The site on this PilZ domain-containing protein posed a mixed chemical problem. Hydrophobic side chains from its strands and loops lay among acidic residues and polar backbone groups, so a partner had to cover greasy surface while paying for any water it stripped from the neighbouring polar atoms. The binder was a 66-residue minibinder. All structures and binding effects described here were computed, and none was measured.

Target sequence: MSQDKRKYVRTPFVCRIKIRHDSIGELLVKTRDISDGGVFVVLEPEQIPPVGTHVTGQVQGLMDDAPVLEMEVVRVEPSGVGLRFVQEV

Starting binder: QERDLVIPFRNARDKRLGFIRAFLPVARIRARALRQGVPASDLKMSVKGGAVILRYPEEYEAIVRQ

Modelled complex:
């Protein structure tokens, strides 16, 4: 039987994240949830990039030395975007 | 006084995966503590020295360290 397969457990978590991409520079925004594979970020409608956009993100305000994360927009919703973490190798 | 729960980045070749694998357990512990009534302002997360840290008042030790 097929089953609805969630790739990763999502944890509700609100923190500030600095999102950067070539067309609009940097945005300081908030997450809504995070998982091993991705994060949902709250954006204003004018800020929402299309699916496939490559961005970087860095958690702000809670942390020294948070790594810069490379991500891709995989889902667009009215309130924001779902981002997946992009791995090299 | 305040206490720290510290989860180091562990054994990941990819720094992003190492961070996420430390961050999520701490975030889950924090979410559970919130459900048990610990105020959000008393559950502070940070990254320092290759670890994710949850700082909390000692009166919540039993909740955080279940």
């Amino acid at each position: 039987m097929s089953q609805d397969k969630r790739k990763y457990v999502r944890t509700p978590f609100v923190c500030r994240i600095k999102i950067r991409h070539d067309s609009i520079g940097e945005l300081l925004v908030k997450t809504r949830d995070i998982s091993d594979g991705g994060v949902f970020v709250v954006l204003e409608p004018e800020q929402i990039p299309p699916v496939g956009t490559h961005v970087t993100g860095q958690v702000q305000g809670l942390m020294d030395d948070a790594p810069v994360l490379e991500m891709e927009v995989v889902r667009v919703e009215p309130s924001g975007v779902g981002l997946r973490f992009v791995q090299e190798v | 006084q305040e206490r720290d729960l510290v989860i180091p980045f562990r054994n990941a070749r990819d720094k992003r995966l190492g961070f996420i694998r430390a961050f999520l357990p701490v975030a889950r512990i924090r979410a559970r503590a919130l459900r048990q009534g610990v105020p959000a302002s008393d559950l502070k997360m940070s990254v320092k020295g290759g670890a994710v840290i949850l700082r909390y008042p000692e009166e919540y030790e039993a909740i955080v360290r279940q």

## Trial 1: I20V

I20V left predicted binding about unchanged, and the starting design remained the running best. Ile20, on the binder's first helix, rested against the target's Asp36 and Phe85. The valine variant, one carbon shorter, could not be placed reliably, so it was unclear whether those contacts survived.

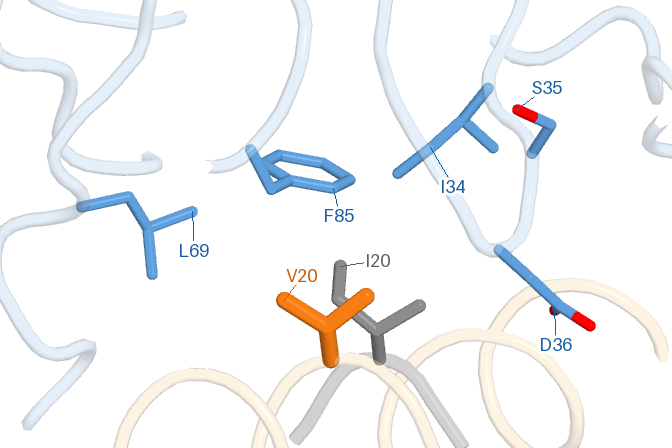
I20V, with the old side chain in gray, the new one in orange, and target residues including Asp36, Leu69 and Phe85 in blue. The close-ups each come from a single predicted structure, whose polar contacts are dashed; the discussion ignores those that don't recur across predictions.

## Trial 2: A27I

A27I outperformed the start in silico and became the running best. Ala27, further along the same helix, only grazed the target's Thr11 and Phe13, whereas isoleucine packed against Phe13. The larger side chain probably filled space beside the aromatic ring. Binder Met45 also gained contact with target Leu62 and Met63, which may have contributed.

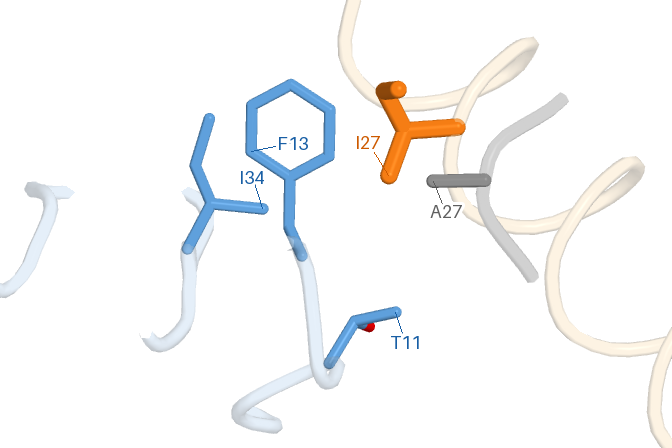
A27I beside target Thr11, Phe13 and Ile34.

## Trial 3: F19L

The predicted effect of F19L was negative, and it was dropped. The binder's Phe19 reached from the helix to a hydrophobic patch made of target Met63, Pro67 and Leu69. Leucine kept the greasy character but gave no dependable model of the complex, suggesting that hydrophobicity alone was not enough here.

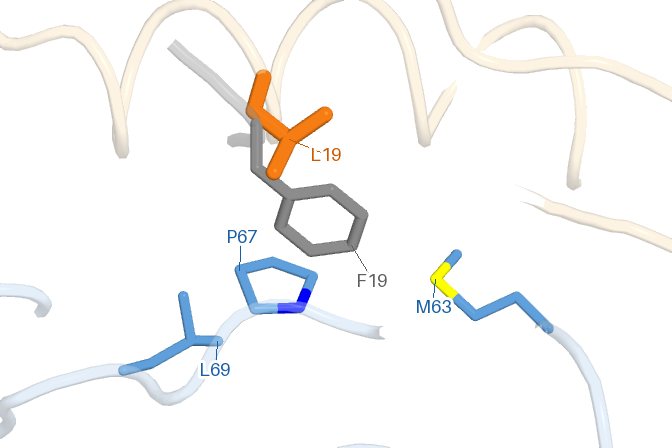
F19L with target Met63, Pro67 and Leu69.

## Trial 4: R28K

R28K made no appreciable difference to predicted binding, so arginine stayed. In the running best, this helix residue formed a salt bridge with target Asp36. Lysine retained the positive charge but lay against target Thr11 instead, which suggested that this particular salt bridge was dispensable.

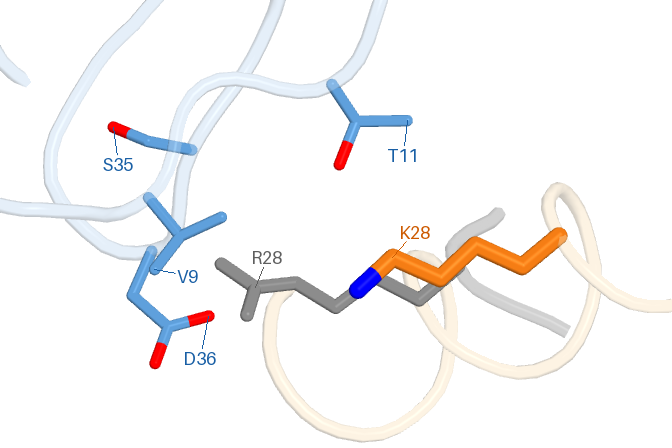
R28K among target Val9, Thr11, Ser35 and Asp36.

## Trial 5: L17K

L17K was neutral in silico and was not carried forward. Leucine and lysine at this helix position both merely brushed the target's Gln87. That so different a side chain mattered so little was consistent with a place on the rim of the interface.

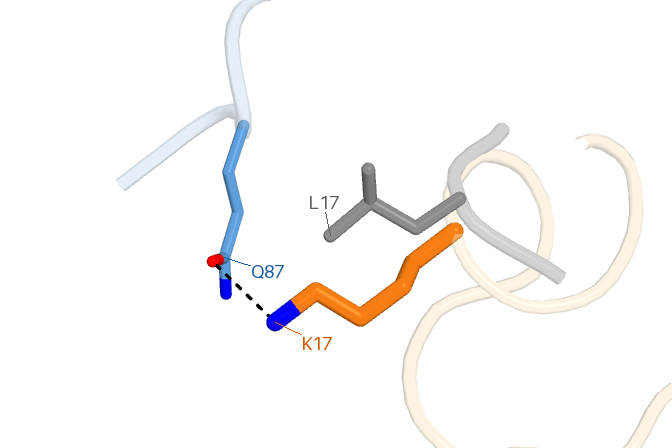
L17K near target Gln87.

## Trial 6: F19M

F19M was predicted to diminish binding, and phenylalanine was retained. Methionine is flexible and can often adapt to a hydrophobic surface, but this variant had no trustworthy placement. Like leucine, it may have been a poor substitute for the flat ring that lay across target Met63, Pro67 and Leu69.

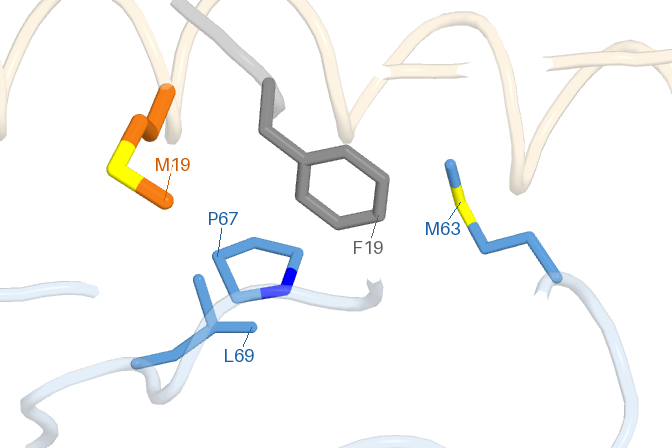
F19M alongside target Met63, Pro67 and Leu69.

## Trial 7: F19D

F19D performed about as well as the running best in silico and was not adopted. Aspartate hardly reached the target patch that Phe19 had covered, and the binder shifted. Its Ile20, Arg21 and Ile27 picked up target Val59, Phe85 and Thr11, respectively, while its Phe23, Met45 and Val47 lost their respective contacts with Phe13, Met63 and Asp65. The rearrangement may have compensated for the missing ring, although the contacts did not explain why aspartate allowed this when the milder substitutions did not.

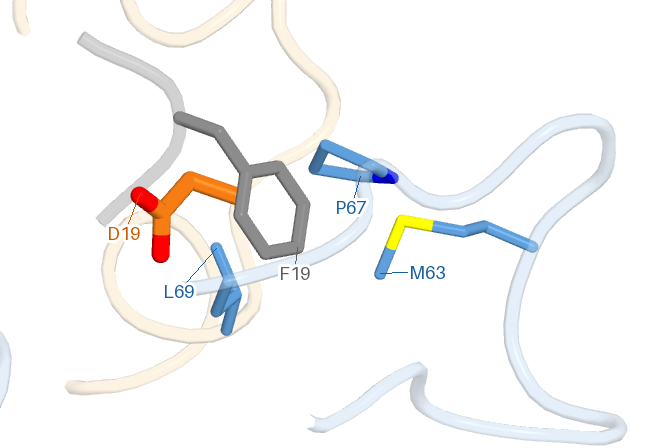
F19D shown with target Met63, Pro67 and Leu69.

## Trial 8: R28A

R28A underperformed in silico and was set aside. Alanine could not make the salt bridge from binder Arg28 to target Asp36, and the binding mode became uncertain. Since lysine had managed without that bridge, its loss alone was an unlikely explanation.

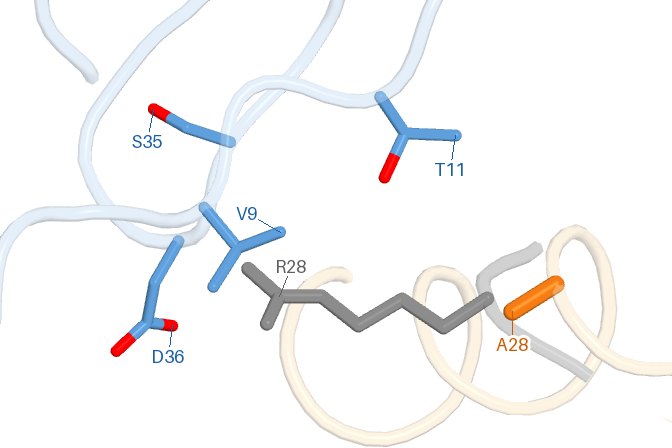
R28A with target Val9, Thr11, Ser35 and Asp36.

## Trial 9: L24Q

For L24Q the predicted effect was negative, leaving the running best as it was. Leu24 on the binder helix sat against target Ile34, Ser35 and Asp36. No reliable complex emerged with glutamine, perhaps because its amide was costly to bury where a hydrocarbon had fitted.

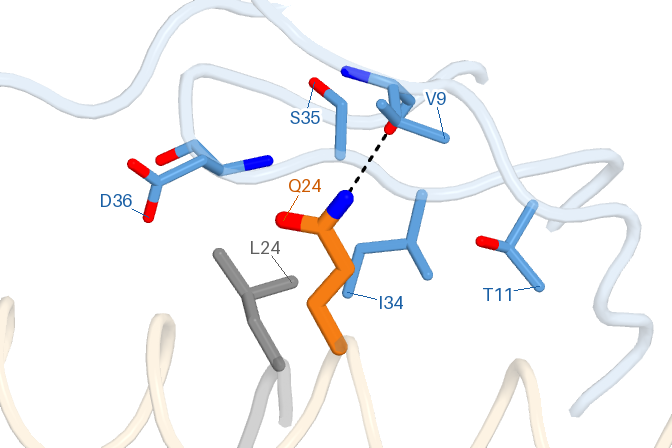
L24Q near target residues including Ile34, Ser35 and Asp36.

## Trial 10: M45Y

M45Y was predicted to diminish binding and was not kept. Met45, on the binder's second strand, nestled against Leu62 and Met63 in a target loop. A rigid, bulkier tyrosine may not have fitted that space, though the variant's position was too uncertain to show it.

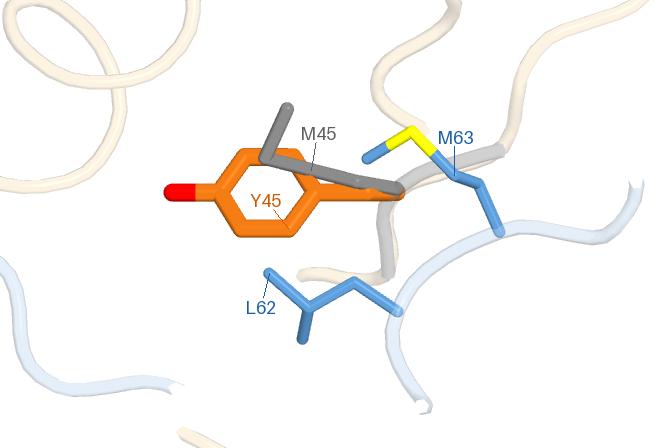
M45Y beside target Leu62 and Met63.

## Trial 11: L24I

L24I was predicted to boost binding and joined A27I in the running best. Isoleucine met the same target residues as leucine, namely Ile34, Ser35 and Asp36, so new partners did not account for the gain. Moving the branch closer to the backbone may simply have given a snugger fit.

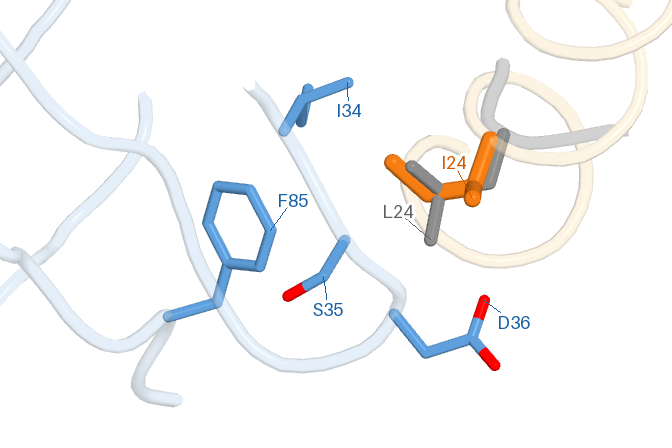
L24I with target Ile34, Ser35, Asp36 and Phe85.

## Trial 12: R28P

With R28P, predicted binding stayed roughly level, and arginine was again retained. By now binder Arg28 only skimmed target Val9, Thr11 and Asp36, and proline made no persistent contact. There may have been little left to lose in this background. Still, proline usually strains a helix, and the contacts did not settle why it was tolerated when alanine earlier was not.

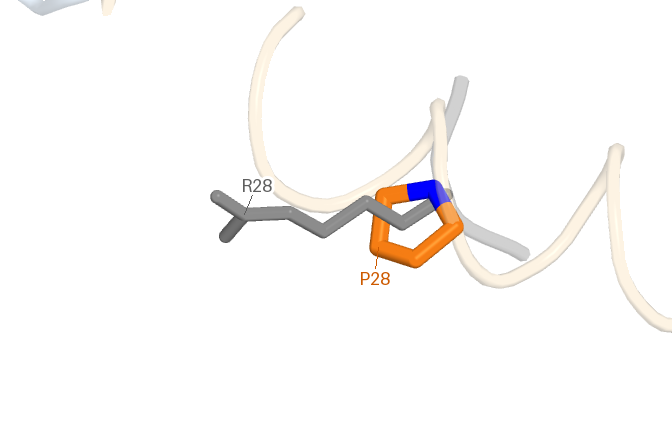
R28P, with the old binder laid onto the new pose and no target residue close enough to draw.

## Trial 13: A31Q

A31Q had a positive predicted effect and was carried forward. Ala31 on the binder helix had no lasting contact with the target, but glutamine was long enough to hydrogen-bond to the backbone of target Pro12. Elsewhere, binder Asp14 gained a hydrogen bond to the backbone of target Glu88. Both could have helped secure the edges of the interface.

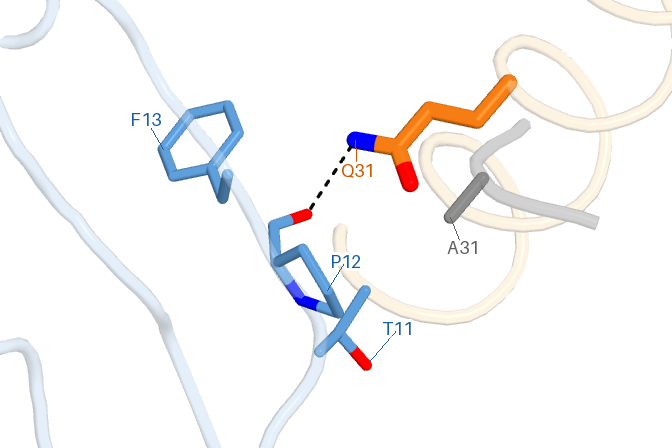
A31Q next to target Thr11, Pro12 and Phe13.

## Trial 14: V47N

The V47N variant outperformed the running best in silico and replaced it. Val47, on the binder's second strand, had touched target Met63 and Asp65 and shared a main-chain hydrogen bond with Asp64. Asparagine gave up Met63, preserved the other interactions and added a hydrogen bond to the Asp65 backbone. A small amide apparently suited this polar stretch of loop better than valine did.

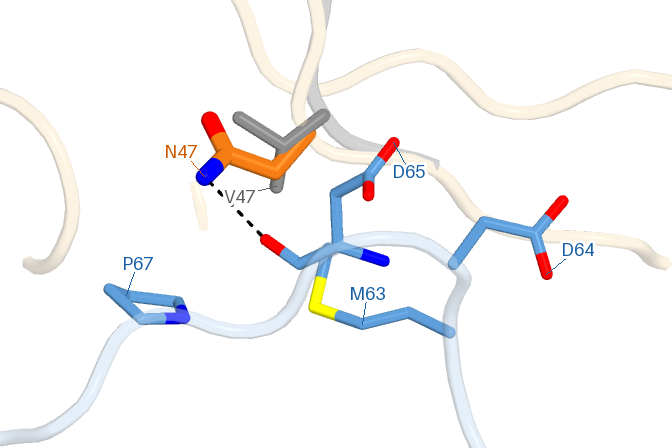
V47N along target Met63, Asp64, Asp65 and Pro67.

## Trial 15: I24V

I24V produced no clear change in predicted binding, so isoleucine stayed. Valine still lay against target Ile34, Ser35 and Asp36. Binder Leu17 and Phe19 gained contact with target Gln87 and Leu69, respectively, and Arg28 formed a salt bridge with target Asp36. Meanwhile binder Ile20 left Asp36, and Met45 lost a main-chain hydrogen bond with target Asp64. These changes may have roughly cancelled.

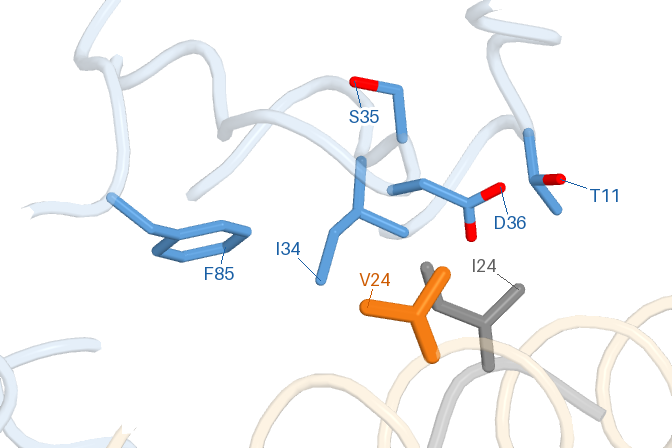
I24V among target residues including Ile34, Ser35 and Asp36.

## Trial 16: R16Q

R16Q was predicted to boost binding and was kept. Arg16 on the binder helix had formed salt bridges with target Glu70 and Glu88. Glutamine instead leaned on target Leu69 and hydrogen-bonded to the backbones of Glu70 and Val86. Binder Phe19 also regained target Leu69, while Ile24 lost touch with target Asp36. Exposed salt bridges often yield little once desolvation is paid for, so close packing and backbone hydrogen bonds may have been worth more.

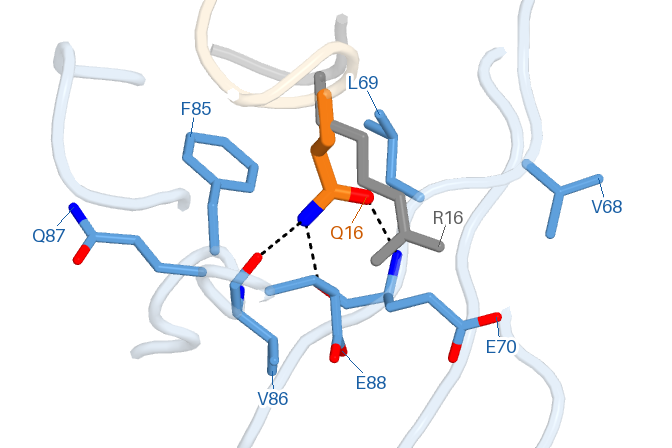
R16Q with target residues including Leu69, Glu70, Val86 and Glu88.

## What the target wanted

The overall best design was R16Q+L24I+A27I+A31Q+V47N. It outperformed the start in silico by a large margin, and its interface was modelled with confidence.

Final binder: QERDLVIPFRNARDKQLGFIRAFIPVIRIRQRALRQGVPASDLKMSNKGGAVILRYPEEYEAIVRQ

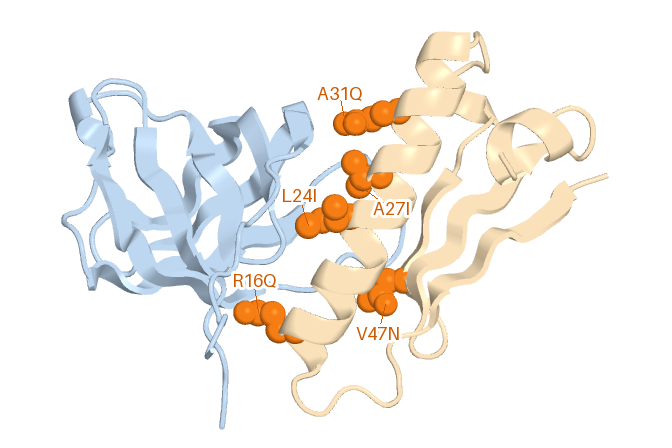
The whole final complex, with the target in pale blue, the binder in pale orange, and side chains that differ from the start as orange spheres.

The predictions favored a hydrophobic helix face at the centre of the interface. Binder Phe19 covered target Met63, Pro67 and Leu69, while Ile20 met target Asp36, Leu69 and Phe85. Binder Phe23, which was never varied, lay among target Phe13, Ile34, Leu62 and Met63. Position 24 did best with a beta-branched hydrocarbon, isoleucine or valine, against target Ile34 and Ser35, and position 27 benefited from an isoleucine that reached target Phe13. From the binder's strand, the flexible Met45 covered target Leu62 and Met63.

Around that core, the predictions favored neutral amides that could hydrogen-bond to the target's backbone: binder Gln16 to Glu70 and Val86, Gln31 to Pro12, and Asn47 to Asp65. Salt bridges to the acidic side chains appeared less important. The substitutions to avoid, by these calculations, were leucine or methionine at binder position 19, glutamine at 24, tyrosine at 45 and alanine at 28. Aspartate at 19 and lysine or proline at 28 were tolerated, but brought no predicted advantage.